Editing a nanobody against Immunity protein 30

A helical surface that mixes nonpolar side chains with amides and charges poses a chemical problem: a binder must cover the greasy parts without burying polar groups that have no partner. The target here was Immunity protein 30 from Lachnospiraceae, possibly a single domain of it, and the binder was a 114-residue nanobody. All structures and binding effects described here were computed, not measured.

Target sequence: MKYYKELTAAIISEDFYLTDEIISKIKTEDDSIEYVTMILTFMENNPDIDYGMPGPIVHYVEKYYQSGYEQLLHESVIRKPTVHTLWMFNRVINGSDKPEKEKYLSSLKEISNNIGNVGVIHI

Starting nanobody: QVQLQESGGGLVQAGGSLRLSCAASGSWVYLPMIGWYRQAPGKQREFVAISWYVGIREAGSVKGRFTISRDNAKNTVYLQMNSLEPEDTAVYYCNVPTMLWVYWGQGTQVTVSA

Numbering runs sequentially along each chain, not by an antibody scheme. Edited residues belong to the nanobody, and the residues they touch to the target. Each round was compared with the reference, the best design up to that point.

Round 1. CDR2 received phenylalanine in place of Tyr53, aspartate in place of Gly55 and tyrosine in place of Ile56. Tyr53 had lain against Leu108 and Lys109, its backbone hydrogen-bonded to Asn90. Gly55 had grazed Val120 and Ile121, while Ile56 had touched Val120 and His122 and paired backbones with Ile121 and Ile123. The combination was expected to hurt. No reliable binding arrangement emerged, and no single edit could be blamed.

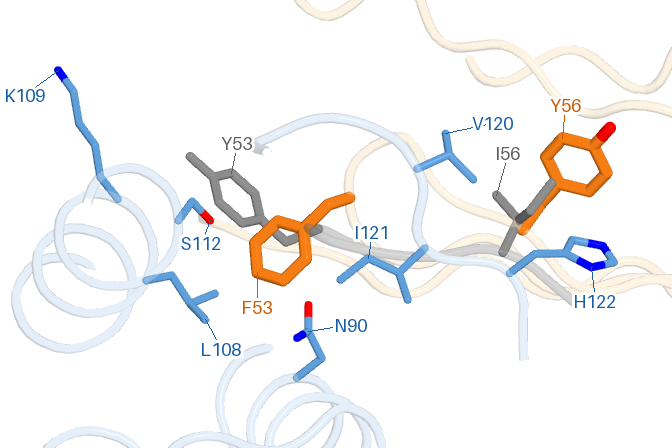
Phe53 and Tyr56 laid onto the earlier pose near target Leu108 and Val120, with old side chains gray, new ones orange and target residues blue. Each close-up shows one of several predicted models, with close polar atoms joined by dashes; the text goes by what most predictions agree on, which may be fewer bonds.

Round 2. Histidine went in place of Tyr30, glutamate in place of Pro32 and serine in place of Pro97. Tyr30 had touched Leu105, and Pro32 had touched Asn90, Ile93 and Leu105. The backbones of Tyr30 and Pro97 had bonded to Lys101 and Asn94, respectively. This variant was expected to be a weaker binder, and its placement was uncertain. Losing two prolines may have loosened the loops.

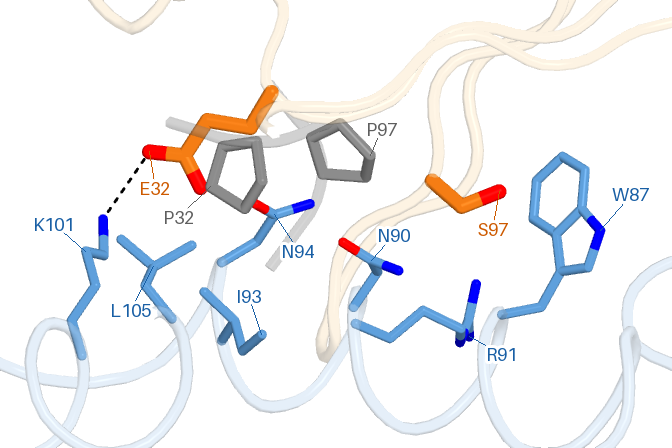
Glu32 and Ser97 with target Asn90, Ile93, Asn94 and Leu105.

Round 3. The edit was proline in place of Met33, which had rested on Trp87, Asn90 and Arg91 and made a backbone hydrogen bond to Asn94. It was expected to hurt, and gave no dependable pose. Proline has neither a backbone NH nor methionine's reach, and either loss could have mattered.

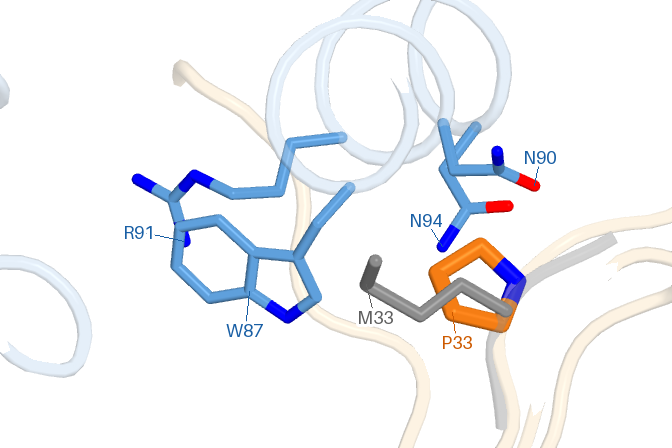
Pro33 laid onto the earlier pose beside target Trp87, Asn90, Arg91 and Asn94.

Round 4. CDR3 took aspartate in place of Leu100, which had leaned on Tyr65. A weaker binder was expected, with no settled position on the target. A short, charged side chain is probably poor cover for an aromatic ring.

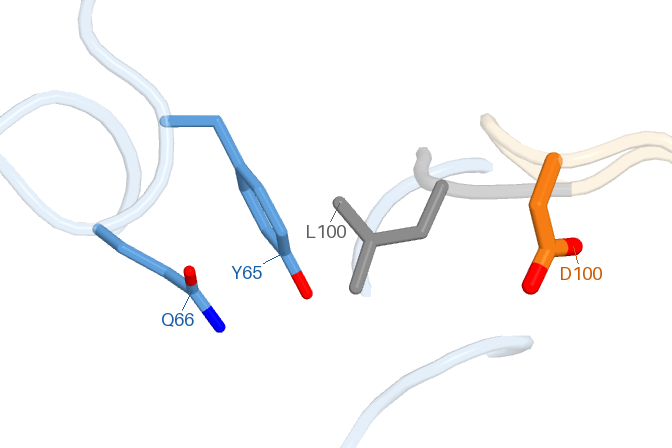
Asp100 laid onto the earlier pose near target Tyr65 and Gln66.

Round 5. Arginine was tried in place of Thr98, which had sat against Asn94 and Gly95. The edit was expected to hurt. The pose was unreliable, perhaps because arginine was too bulky here or was repelled by the target's nearby Arg91.

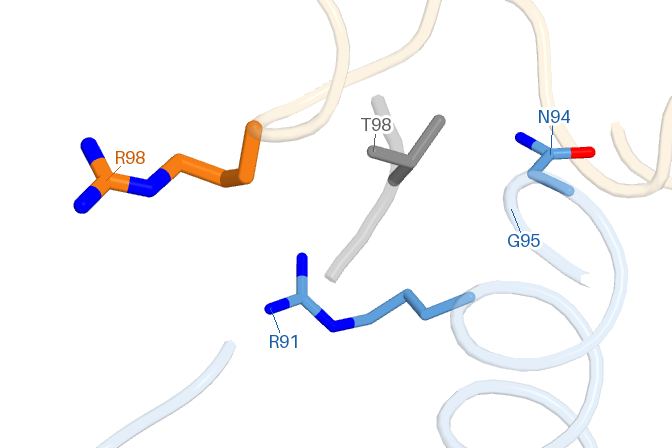
Arg98 laid onto the earlier pose beside target Arg91, Asn94 and Gly95.

Round 6. Threonine went in place of Ile56, the residue touching Val120 and His122 and pairing backbones with Ile121 and Ile123. Binding was expected to stay about the same, and the edit was not kept. Thr56 only brushed Ile121, and the nanobody's Val54 stopped packing against that residue. These contacts with the target's tail apparently contributed little.

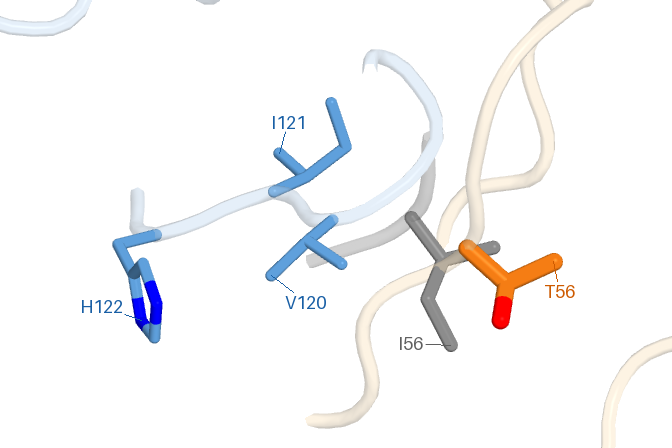
Thr56 with target Val120, Ile121 and His122.

Round 7. The edit was glutamine in place of Met99, which had nestled among Glu62, Tyr65, Arg91 and Val92. The variant was expected to be a weaker binder and could not be placed with confidence. Glutamine is about as long as methionine, so its polarity was the likelier problem.

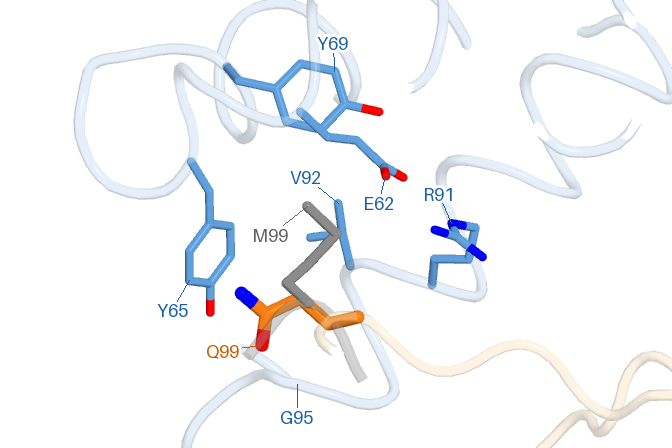
Gln99 with target Glu62, Tyr65, Arg91 and Val92.

Round 8. Asparagine came next in place of Met99, facing the same pocket by Tyr65 and Val92. It too was expected to hurt, again without a trustworthy pose. Both amides probably gave up contact with water for too little in return.

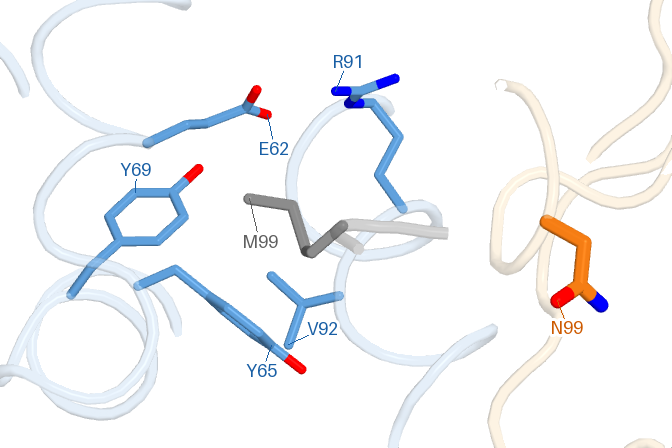
Asn99 laid onto the earlier pose among target Glu62, Tyr65, Arg91 and Val92.

Round 9. This round put asparagine in place of Leu31, isoleucine in place of Trp52 and threonine in place of Val54. Leu31 had skimmed Asn94 and Lys101, and Trp52 had covered Trp87, Asn90 and Ile123. Val54 had touched Leu86 and Ile121, pairing backbones with the latter. Together the edits were expected to hurt, and no clear pose resulted. Each removed nonpolar surface, a plausible shared cause.

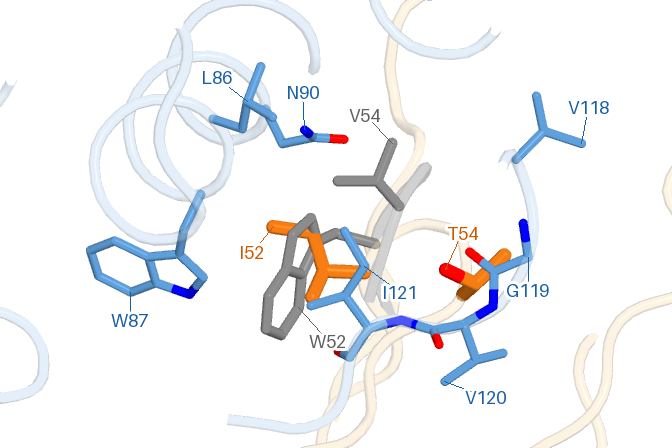
Thr54 and Ile52 laid onto the earlier pose near target Leu86, Trp87 and Ile121.

Round 10. Arginine went in place of Met33, tryptophan in place of Tyr53 and glutamine in place of Glu58. Met33 had contacted Trp87, Asn90 and Arg91, Tyr53 had contacted Leu108 and Lys109, and Glu58 had scarcely reached His122. The expectation was a weaker binder, with its pose in doubt. A positive charge beside Arg91 or crowding by tryptophan could have been responsible.

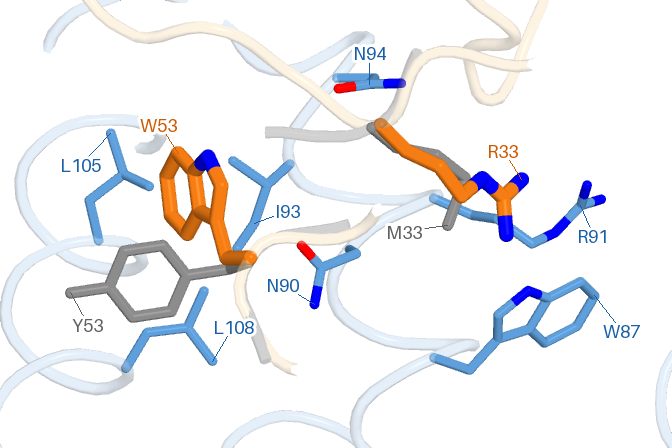
Trp53 and Arg33 laid onto the earlier pose near target Trp87, Arg91 and Leu108.

Round 11. The edits were lysine in place of Trp28, serine in place of Pro32 and phenylalanine in place of Leu100. Trp28 had grazed Lys98, Pro32 had met Asn90, Ile93 and Leu105, and Leu100 had met Tyr65. The set was expected to hurt and yielded no convincing arrangement. As in round 2, Pro32 was lost, though its share of the effect was unknown.

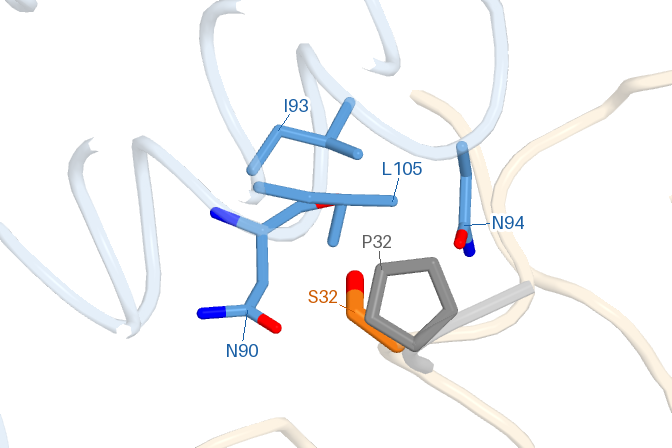
Ser32 laid onto the earlier pose beside target Asn90, Ile93 and Leu105.

Round 12. Valine was tried in place of Met99, in the pocket lined by Glu62, Tyr65, Arg91 and Val92. This design was expected to be a much stronger binder and became the reference. Val99 touched the same residues, so contacts alone did not explain the gain. Unlike the amides, valine keeps the position nonpolar, and being less flexible than methionine it may lose less freedom on binding.

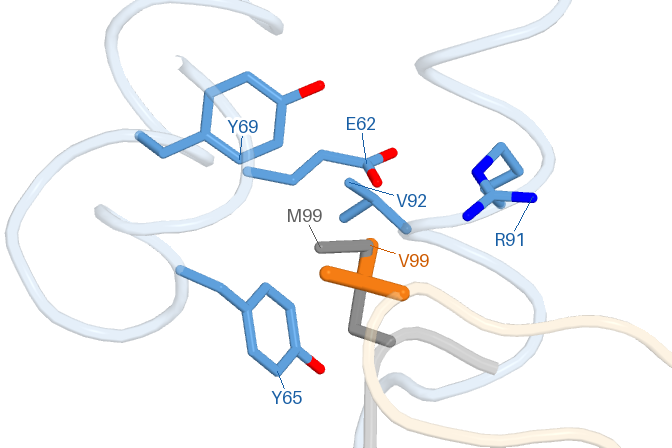
Val99 with target Glu62, Tyr65, Arg91 and Val92.

Round 13. Isoleucine went in place of Val54, which in the new reference rested only on Leu86. Little change in binding was expected, so valine stayed. Ile54 kept Leu86 and regained both packing and a backbone hydrogen bond with Ile121. As in round 6, the target's tail seemed to count for little.

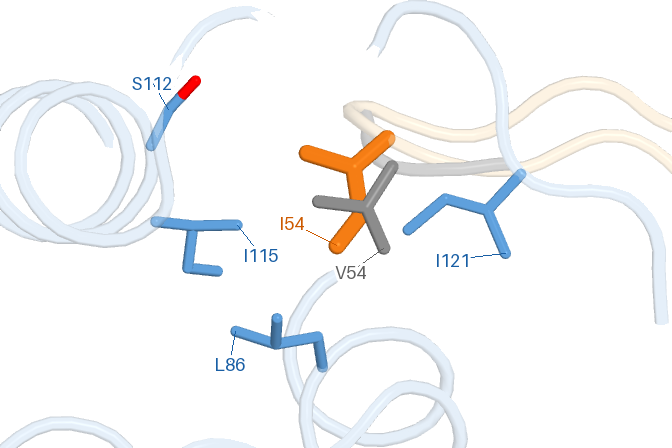
Ile54 with target Leu86, Ser112 and Ile121.

Round 14. This round combined leucine in place of Met33, methionine in place of Trp52 and isoleucine in place of Tyr53. Met33 had touched Trp87, Asn90 and Arg91, with a backbone bond to Asn94. Trp52 had touched the target's Met53, Trp87 and Asn90, and Tyr53 had touched Leu108 and Lys109, with a backbone bond to Asn90. The edits were expected to help, and all were carried into a new reference. Leu33 preserved its predecessor's contacts, Met52 retained Trp87 and Asn90, and Ile53 retained only Leu108. The nanobody's Tyr30 gained packing against Lys101, and its Val54 against Ser112. Smaller nonpolar side chains may have let the loops settle better, but no edit could be credited alone.

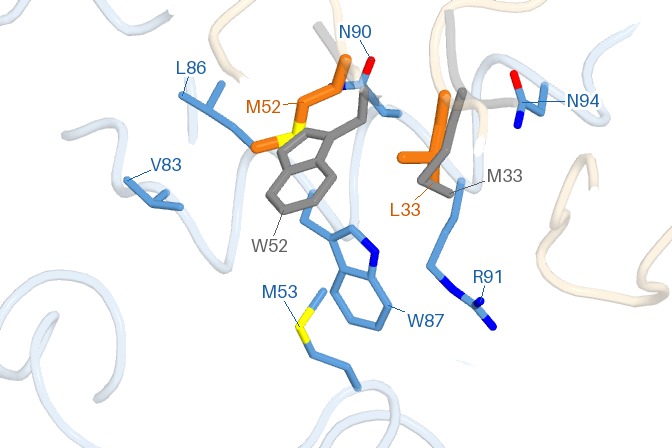
Leu33 and Met52 with target Met53, Trp87, Asn90 and Arg91.

Round 15. Proline went in place of Leu33, serine in place of Thr98 and glutamate in place of Val102. Leu33 had covered Trp87, Asn90 and Arg91 and bonded to Asn94. Thr98 had touched Asn94 and Gly95, with a backbone bond to Arg91, while Val102 had no steady contact. A much weaker binder was expected. Pro33 kept only Asn90, the nanobody's Tyr30 lost Lys101, and its Pro32 lost Ile93. Glu102 formed a salt bridge with Arg91 and Ser98 bonded to the Gly95 backbone, but such polar gains apparently could not offset the disruption of CDR1.

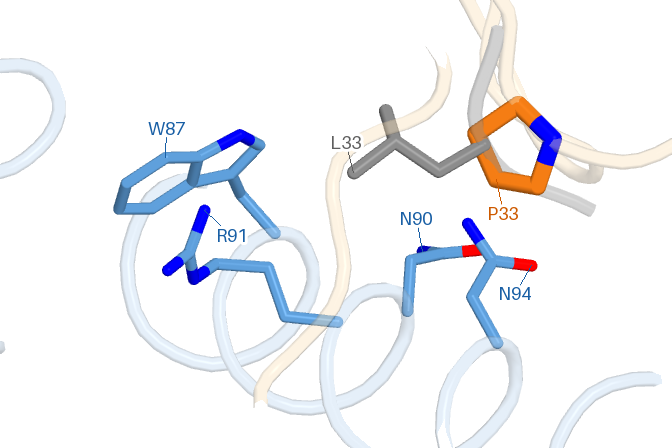
Pro33 with target Trp87, Asn90, Arg91 and Asn94.

Round 16. Asparagine alone was tried in place of Leu33, which had lain across Trp87, Asn90 and Arg91. It was expected to hurt badly. Asn33 kept the backbone bond to Asn94 and added a hydrogen bond to Asn90, but lost Trp87 and Arg91, while the nanobody's Tyr30 lost its bond to Lys101. Since the two side chains are similar in shape, nonpolar cover was probably what mattered.

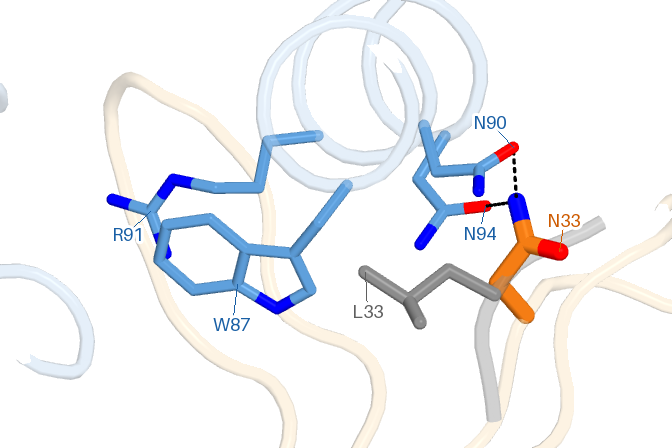
Asn33 with target Trp87, Asn90, Arg91 and Asn94.

Round 17. The edit was tyrosine in place of Pro32, which had fitted against Asn90, Ile93 and Leu105. The result was expected to be a far weaker binder. Tyr32 kept Ile93 and Leu105, reached Lys101 and made a backbone bond to Asn94, but left Asn90. Proline's compact ring may have held CDR1 in shape, which would also fit rounds 2 and 11.

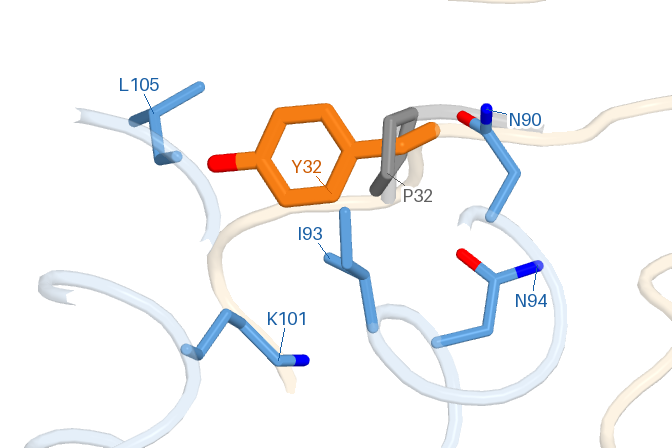
Tyr32 with target Asn90, Ile93, Asn94, Lys101 and Leu105.

The best design came from round 14 and carried Leu33, Met52, Ile53 and Val99. It was expected to be a much stronger binder than the starting nanobody, although its modelled interface was only moderately confident.

Final nanobody: QVQLQESGGGLVQAGGSLRLSCAASGSWVYLPLIGWYRQAPGKQREFVAISMIVGIREAGSVKGRFTISRDNAKNTVYLQMNSLEPEDTAVYYCNVPTVLWVYWGQGTQVTVSA

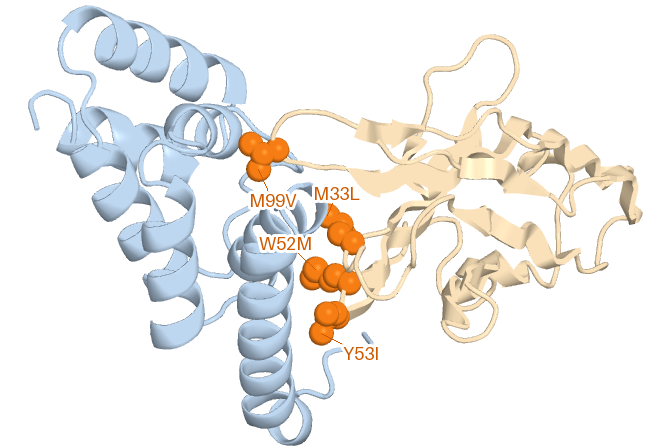
The final complex, with the target pale blue, the nanobody pale orange and side chains that differ from the start as orange spheres.

For this target, the predictions favored compact nonpolar side chains around the helix bearing Trp87, Asn90, Arg91 and Asn94. On the nanobody, they favored valine at 99, by the target's Tyr65 and Val92; leucine or methionine at 33, over Trp87 and Arg91; and proline at 32, against Ile93 and Leu105. Met52 and Ile53 were supported only together with Leu33. Backbone hydrogen bonds from the nanobody to Asn94 and Lys101 accompanied this packing, while contacts with the target's tail mattered little. The predictions argued against amides at 33 or 99, proline at 33, tyrosine at 32, arginine at 98 and aspartate at 100, and against trading nonpolar cover for an extra hydrogen bond or salt bridge.